# Swapping residues in a nanobody against a Mucorales ACB domain-containing protein

Target, an ACB domain-containing protein from Mucorales: MSAIPSHVSERYINSRYNKALNIVQHLSASSSVQPTKEEKLELYALYKQVSHGNVNTPRPGMFDLVGKAKWDAWKNQESMAAIEAKYRYVDLLLRVASEVSVIKGFFD

Starting nanobody (VHH), numbered sequentially along the chain: QVQLQESGGGLVQAGGSLRLSCAASEHIPSILGGGWFRQAPGKEREFVAAIRLISGITYYADSVKGRFTISRDNAKRTQYLQMSSLKPEDTAVYYCAASEDPFFLSSPGDYDYWGQGTQVTVSS

All structures and binding changes here are computed predictions, not lab measurements.

## Step 1: Ser55Asp + Ser99Asp + Asp101Arg

Owing to these three swaps, the complex is predicted to weaken sharply, so the starting design remains the template, the best design so far. In CDR3, Asp101 forms a salt bridge with target Lys70, whereas Arg101 turns to target Gln25 and Tyr47. In CDR2, Asp55 loses the serine's contacts with target Gln25 and His26. Position 99 makes no lasting contact either way. The charge reversal near a lysine is a plausible culprit, but it isn't isolated.

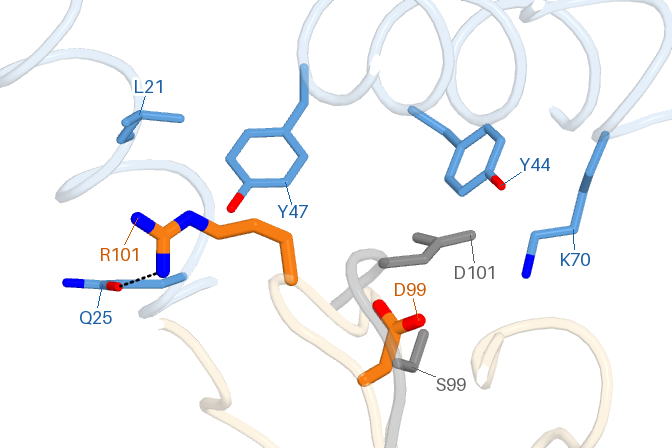
Asp101Arg and Ser99Asp with target Gln25, Tyr47 and Lys70, showing old side chains in gray, new ones in orange and target residues in blue. These views use one predicted model apiece and draw its polar contacts as dashes; the discussion ignores those that don't recur across predictions.

## Step 2: Ser55Ala

Taken on its own, Ser55Ala appears binding-neutral in the prediction, and the template stays. Alanine lacks the hydroxyl that bonds to the backbone of target Gln25, but it bonds to that residue through its own backbone and nestles against Gln25 and His26. The hydroxyl seems dispensable.

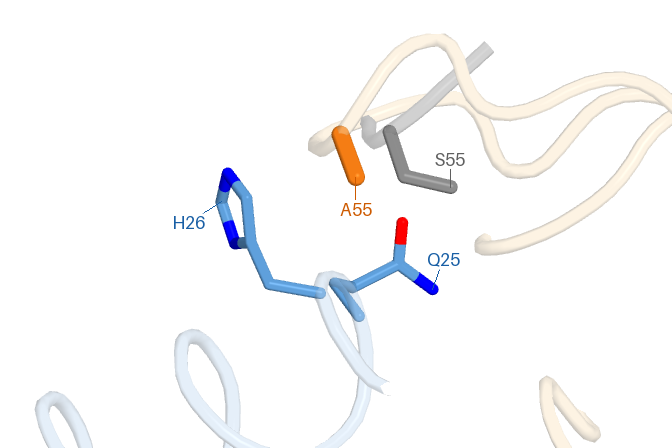
Ser55Ala beside target Gln25 and His26.

## Step 3: Asp101Lys + Phe104Gln + Asp110Lys

What is modeled here is a triple swap in CDR3, and it appears to impair binding severely. It is dropped. In the template, Asp101 and the backbone of Asp110 engage target Lys70, while Phe104 rests on target Lys40. The variant has no reliable docked arrangement, so its contacts can't be read. Turning two acids into lysines beside a lysine-rich surface probably causes repulsion.

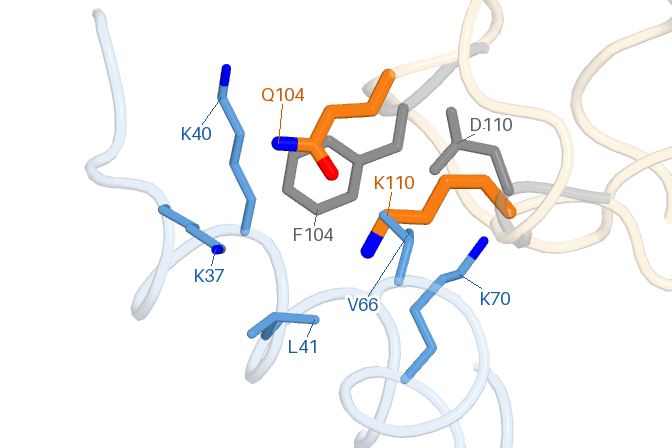
Phe104Gln and Asp110Lys, overlaid on the earlier design's pose, near target Lys37, Lys40 and Lys70.

## Step 4: Asp112Gly

The predicted binding outcome for Asp112Gly, compared with the template, is a wash, and the swap is not kept. This CDR3 position loses its hydrogen bond to target Tyr44. Meanwhile, binder Asp110 gains a salt bridge with target Lys70 and binder Pro102 settles against target Val24, which may compensate.

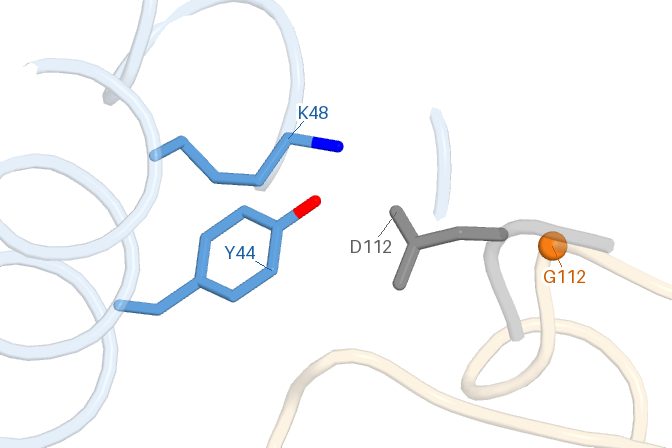
Asp112Gly with target Tyr44 and Lys48.

## Step 5: Pro102Arg + Gly109Ser

Note on this CDR3 pair: it weakens predicted affinity and is set aside. Both original residues only graze the target. Arg102 now lies against target Val24 and hydrogen-bonds to Tyr89, while Ser109 meets target Val66 and bonds to Lys70 through its backbone. These added contacts don't explain the loss, though placing a charge against a valine could be costly.

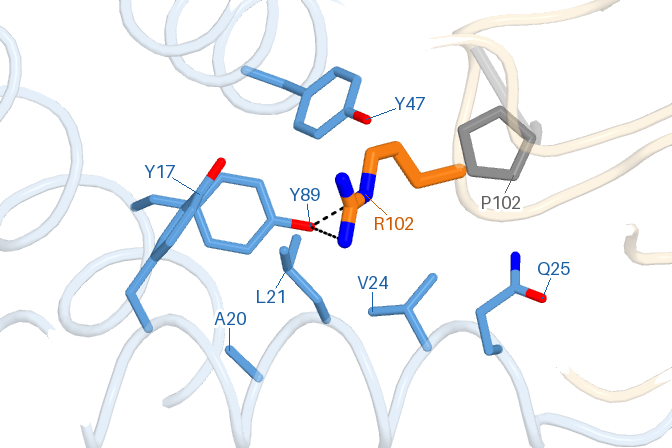
Pro102Arg among target Leu21, Val24, Gln25 and Tyr89.

## Step 6: Arg52Ser + Asp101Trp + Gly109Met

With these swaps, the modeled complex weakens greatly, and the template stands. Arg52 in CDR2 normally bonds to the backbone of target Gln25 and Leu27, but Ser52 makes no stable contact. Trp101 trades the Lys70 salt bridge for packing on target Tyr44 and Tyr47, and Met109 reaches target Lys37, Lys40 and Leu41. The nanobody shifts, and CDR1 loses its backbone hydrogen bonds. The extra greasy contact apparently can't replace the polar anchors.

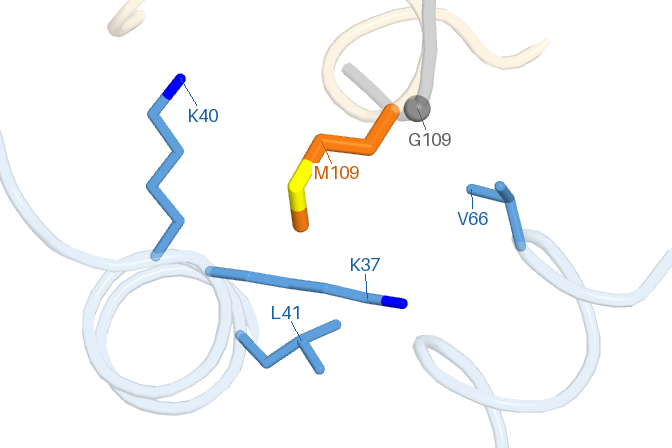
Gly109Met near target Lys37, Lys40, Leu41 and Val66, with the old binder overlaid on the new pose.

## Step 7: Pro29Glu + Ser30Thr + Ser55Asp

Taken together, these swaps appear to disfavor binding in the model, so none is kept. In CDR1, Glu29 only brushes target Tyr47, and Thr30 retains the backbone bond to that tyrosine without the serine's packing. Asp55 again disengages, and binder Leu32 and Ile54 lose their backbone bonds to target Gln25. A carboxylate at 55 may be a poor neighbor for the backbone carbonyls there.

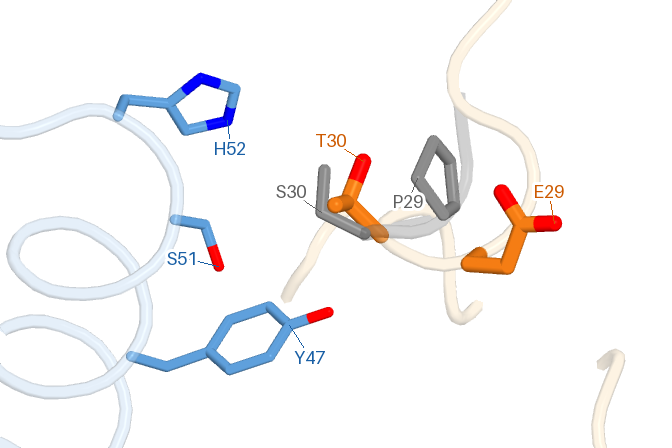
Ser30Thr and Pro29Glu near target Tyr47, Ser51 and His52.

## Step 8: Ser99Arg

The swap modeled in this case is Ser99Arg, and it appears to leave binding unaffected. The template is unchanged. Neither side chain at this CDR3 position holds a contact with the target, which probably explains why added bulk and charge are tolerated, despite small rearrangements nearby.

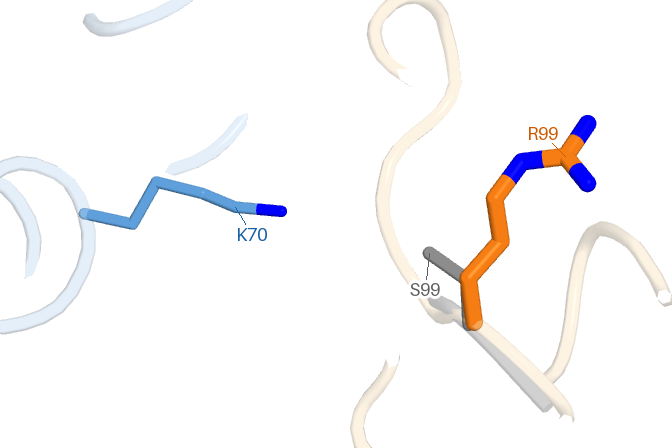
Ser99Arg with target Lys70.

## Step 9: Tyr113Phe

Against the template, the computed binding outcome for Tyr113Phe is a draw, and the tyrosine stays. Tyr113, at the end of CDR3, merely skims target His52, and phenylalanine makes no persistent contact. The hydroxyl seems to contribute little in this template.

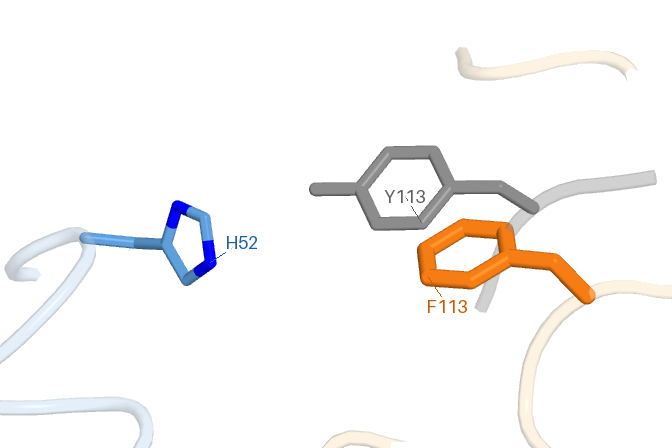
Tyr113Phe beside target His52.

## Step 10: Leu32Ile + Ile54Arg

A note on Leu32Ile + Ile54Arg: predicted affinity stays about as it is, and the pair is not adopted. Ile32 in CDR1 still touches target Tyr47 but loses the leucine's packing and backbone bond to target Gln25. Arg54 in CDR2 simply repeats the isoleucine's contacts with Gln25. New contacts from binder Tyr59 and Phe103 may offset the loss.

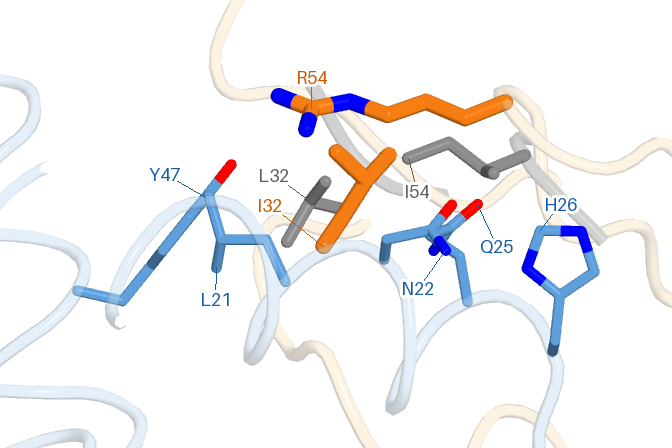
Ile54Arg and Leu32Ile around target Asn22, Gln25 and Tyr47.

## Step 11: Pro102Ile

Owing to Pro102Ile, the complex is predicted to strengthen, and this variant becomes the template. Where proline hardly reaches target Val24 and Gln25, isoleucine packs against both. A branched hydrocarbon likely suits this patch because it covers the valine without bringing in a charge. Elsewhere, binder Asp110 gains a salt bridge with target Lys70, and Asp112 loses its bond to target Tyr44.

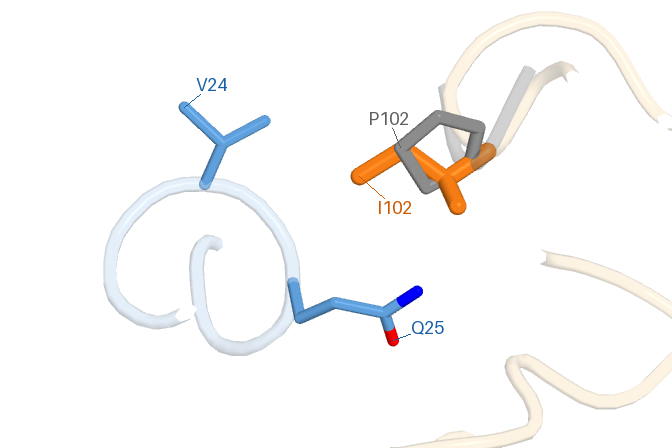
Pro102Ile against target Val24 and Gln25.

## Step 12: Ile102Phe + Phe103Trp

As a pair, these swaps appear to disfavor binding in the prediction, so Ile102 and Phe103 stay. Phe102 touches the same target Val24 and Gln25 as isoleucine. Trp103 occupies the same pocket as phenylalanine, lined by target Val24, Pro35, Lys40 and Leu43. The contacts don't account for the drop, although larger rings with no new partners could mean crowding.

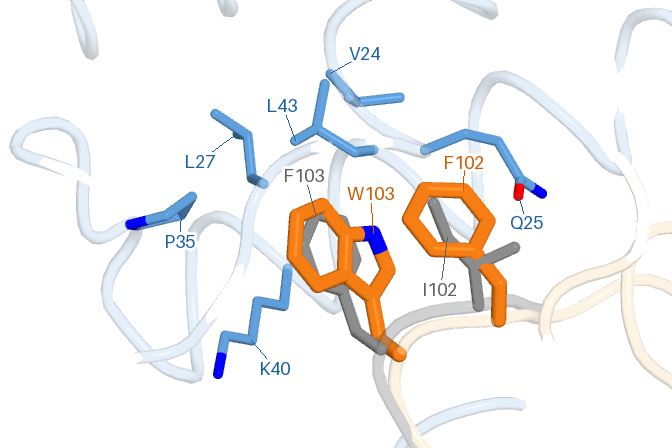
Phe103Trp and Ile102Phe with target Val24, Gln25, Pro35, Lys40 and Leu43.

## Step 13: Ser55Val + Glu100Gly + Ile102Val

Modeled here are three swaps across CDR2 and CDR3, and they appear to impair binding badly. The template holds. Gly100 forfeits the glutamate's salt bridge with target Lys48 and hydrogen bond to target His52. Val55 loses the serine's side-chain bonds to target Gln25, and Val102 reaches only Val24. Binder Asp101 also lets go of target Lys70. Losing Glu100 looks expensive, but the blame may be shared.

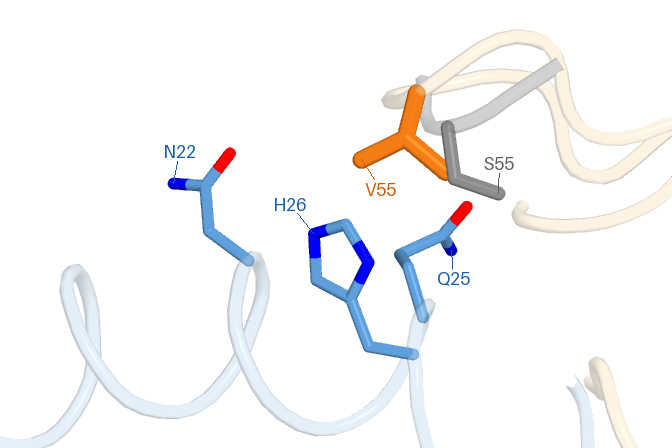
Ser55Val near target Asn22, Gln25 and His26.

## Step 14: Ile31Leu + Arg52Asn + Gly109Ala

The predicted binding outcome for this trio, relative to the template, is a heavy loss, and it is discarded. No trustworthy pose emerges. Ile31 in CDR1 and Gly109 only graze the target to begin with, so suspicion falls on position 52. Asparagine is probably too short to reproduce the arginine's bonds to the backbone of target Gln25 and Leu27.

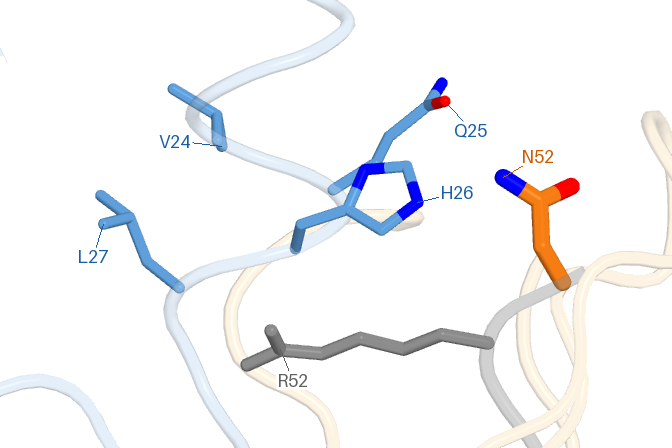
Arg52Asn with target Val24, Gln25, His26 and Leu27.

## Step 15: Ile57Asn + Gly109Ser

Note on these two swaps: they lower predicted affinity, leaving the template in place. Ile57 in CDR2 leans on target His26, and asparagine largely gives up that contact. Ser109 picks up target Val66, but neighboring Asp110 loses its backbone bond to target Lys70. The histidine ring may prefer a nonpolar partner, though either swap could be responsible.

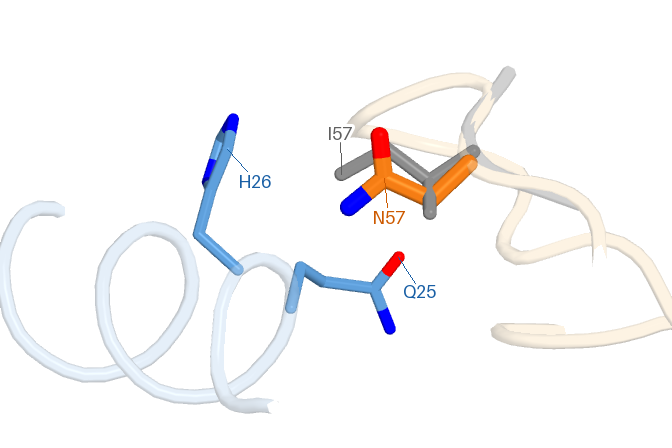
Ile57Asn near target Gln25 and His26, with the old binder overlaid on the new pose.

## Step 16: Ile28Asn + Gly109Ser

With this pair, the modeled complex strengthens, and both swaps join the template. Ser109 now hydrogen-bonds to target Asp64, which glycine only brushes, and binder Phe104 gains packing on target Val66 and Lys70. Position 28 in CDR1 has no steady contact before or after. Since Gly109Ser also appears in two losing variants, its effect may depend on its partners, or Asn28 may help indirectly.

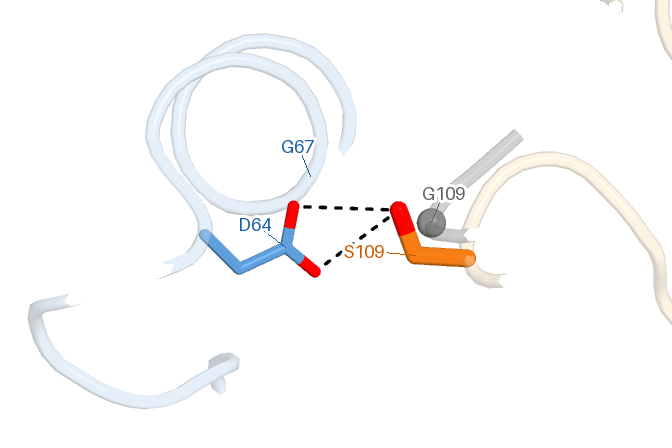
Gly109Ser with target Asp64 and Gly67.

## Step 17: Ile54Arg + Ile57Asn

Taken together, these CDR2 swaps appear to disfavor binding in the model and are not carried forward. Arg54 keeps the isoleucine's contacts with target Gln25, while Asn57 gives up packing on target His26 and Ser28. This is the second loss involving Ile57Asn, which points toward position 57 without proving it.

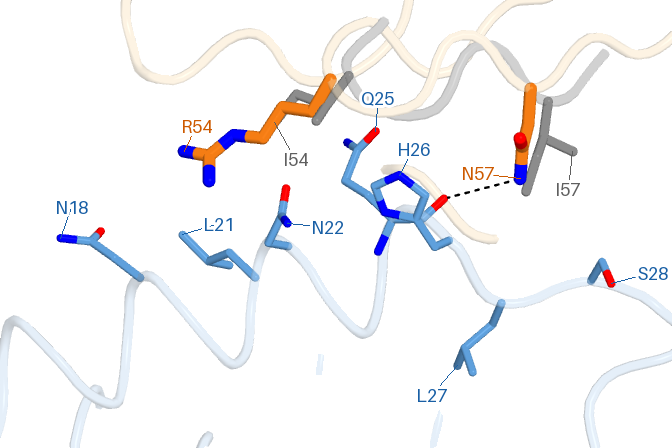
Ile54Arg and Ile57Asn along target Asn22, Gln25, His26 and Ser28.

## Step 18: Gly34Leu + Ile54Arg + Leu105Ser

What is modeled now is one swap in each CDR, and the set appears to enhance binding. All three enter the template. This time Arg54 extends along the target helix, hydrogen-bonding to Asn18 and Asn22 and lying against Leu21 while still holding Gln25. Binder Leu53 adds a backbone bond to Gln25. Positions 34 and 105 make no stable target contact, but they may reshape the loops, since Arg54 lacks these extra bonds in steps 10 and 17.

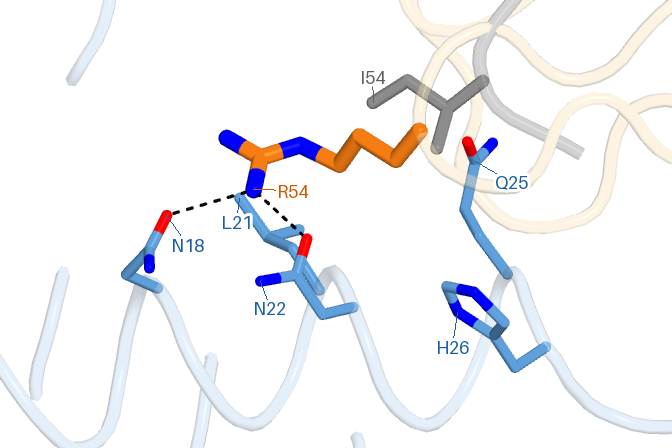
Ile54Arg with target Asn18, Leu21, Asn22 and Gln25.

## Step 19: Arg52Ser + Ser109Trp

Measured against the template in the model, the binding outcome for this pair is a large loss, and it is dropped. Ser52 still touches and bonds to target Gln25, but the arginine's bonds to the backbone of target Val24, Gln25 and Leu27 vanish. Binder Leu32 and Leu53 also release their backbone bonds to Gln25. Trp109 keeps the serine's contacts with target Val66 and Lys70, making position 52 the likelier cause.

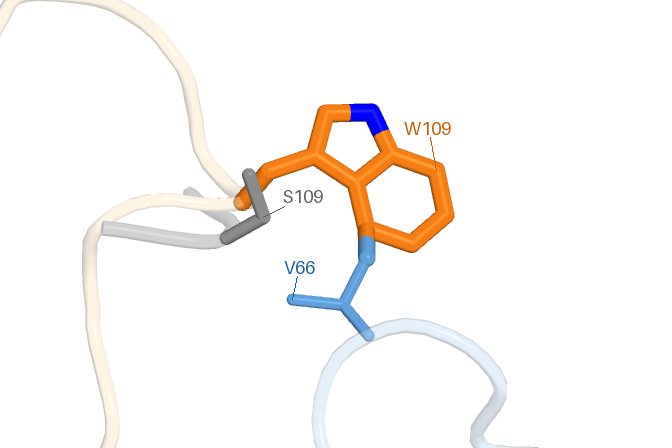
Ser109Trp beside target Val66.

## The final design and what the target wants

The best design is the step 18 template, predicted to bind far better than the start and with a confidently modeled interface. It carries Ile28Asn + Gly34Leu + Ile54Arg + Pro102Ile + Leu105Ser + Gly109Ser.

Final sequence: QVQLQESGGGLVQAGGSLRLSCAASEHNPSILGLGWFRQAPGKEREFVAAIRLRSGITYYADSVKGRFTISRDNAKRTQYLQMSSLKPEDTAVYYCAASEDIFFSSSPSDYDYWGQGTQVTVSS

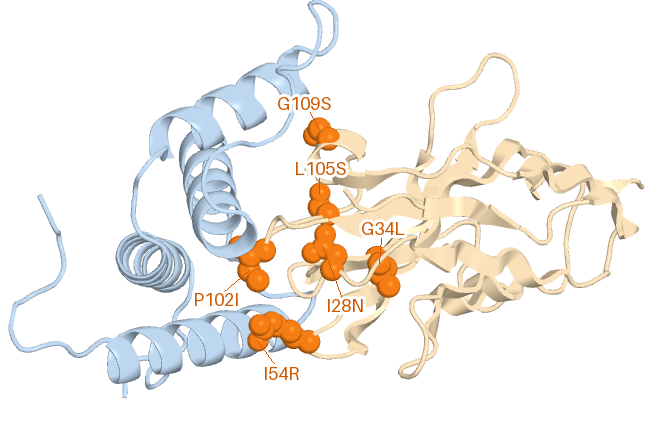
The final complex, with the target in pale blue, the binder in pale orange and side chains that differ from the start as orange spheres.

The predictions favor a hydrogen-bond network around target Gln25, supplied by the backbones of binder residues 32, 53 and 54 and the long side chain of Arg52. Every variant that shortens Arg52 fares much worse, though always alongside other swaps. Nearby, they favor a small neutral residue at 55, a hydrophobic one at 57 against target His26 and, in the final loop context, arginine at 54 reaching target Asn18 and Asn22. Binder Ser30 and Leu32 cover target Tyr47.

In CDR3, they favor well-fitted hydrophobic side chains. Isoleucine at 102, the only swap predicted to help in isolation, ends up against target Leu21, Val24, Gln25 and Tyr89. Phe103 fills the pocket formed by target Val24, Val33, Pro35, Leu43, Leu93 and Val96. Around these, acids suit the target's lysines: Glu100 pairs with Lys48, Asp101 and Asp110 with Lys40, and Asp112 with Lys70, although Asp112 is dispensable in the starting design. A small serine at 109 fits beside target Val66.

Judging from combined swaps, the predictions argue against positive charge at 101 or 110, stripping the side chain from 100, aspartate at 55, asparagine at 57, and enlarging the rings and side chains at 102 and 103 together.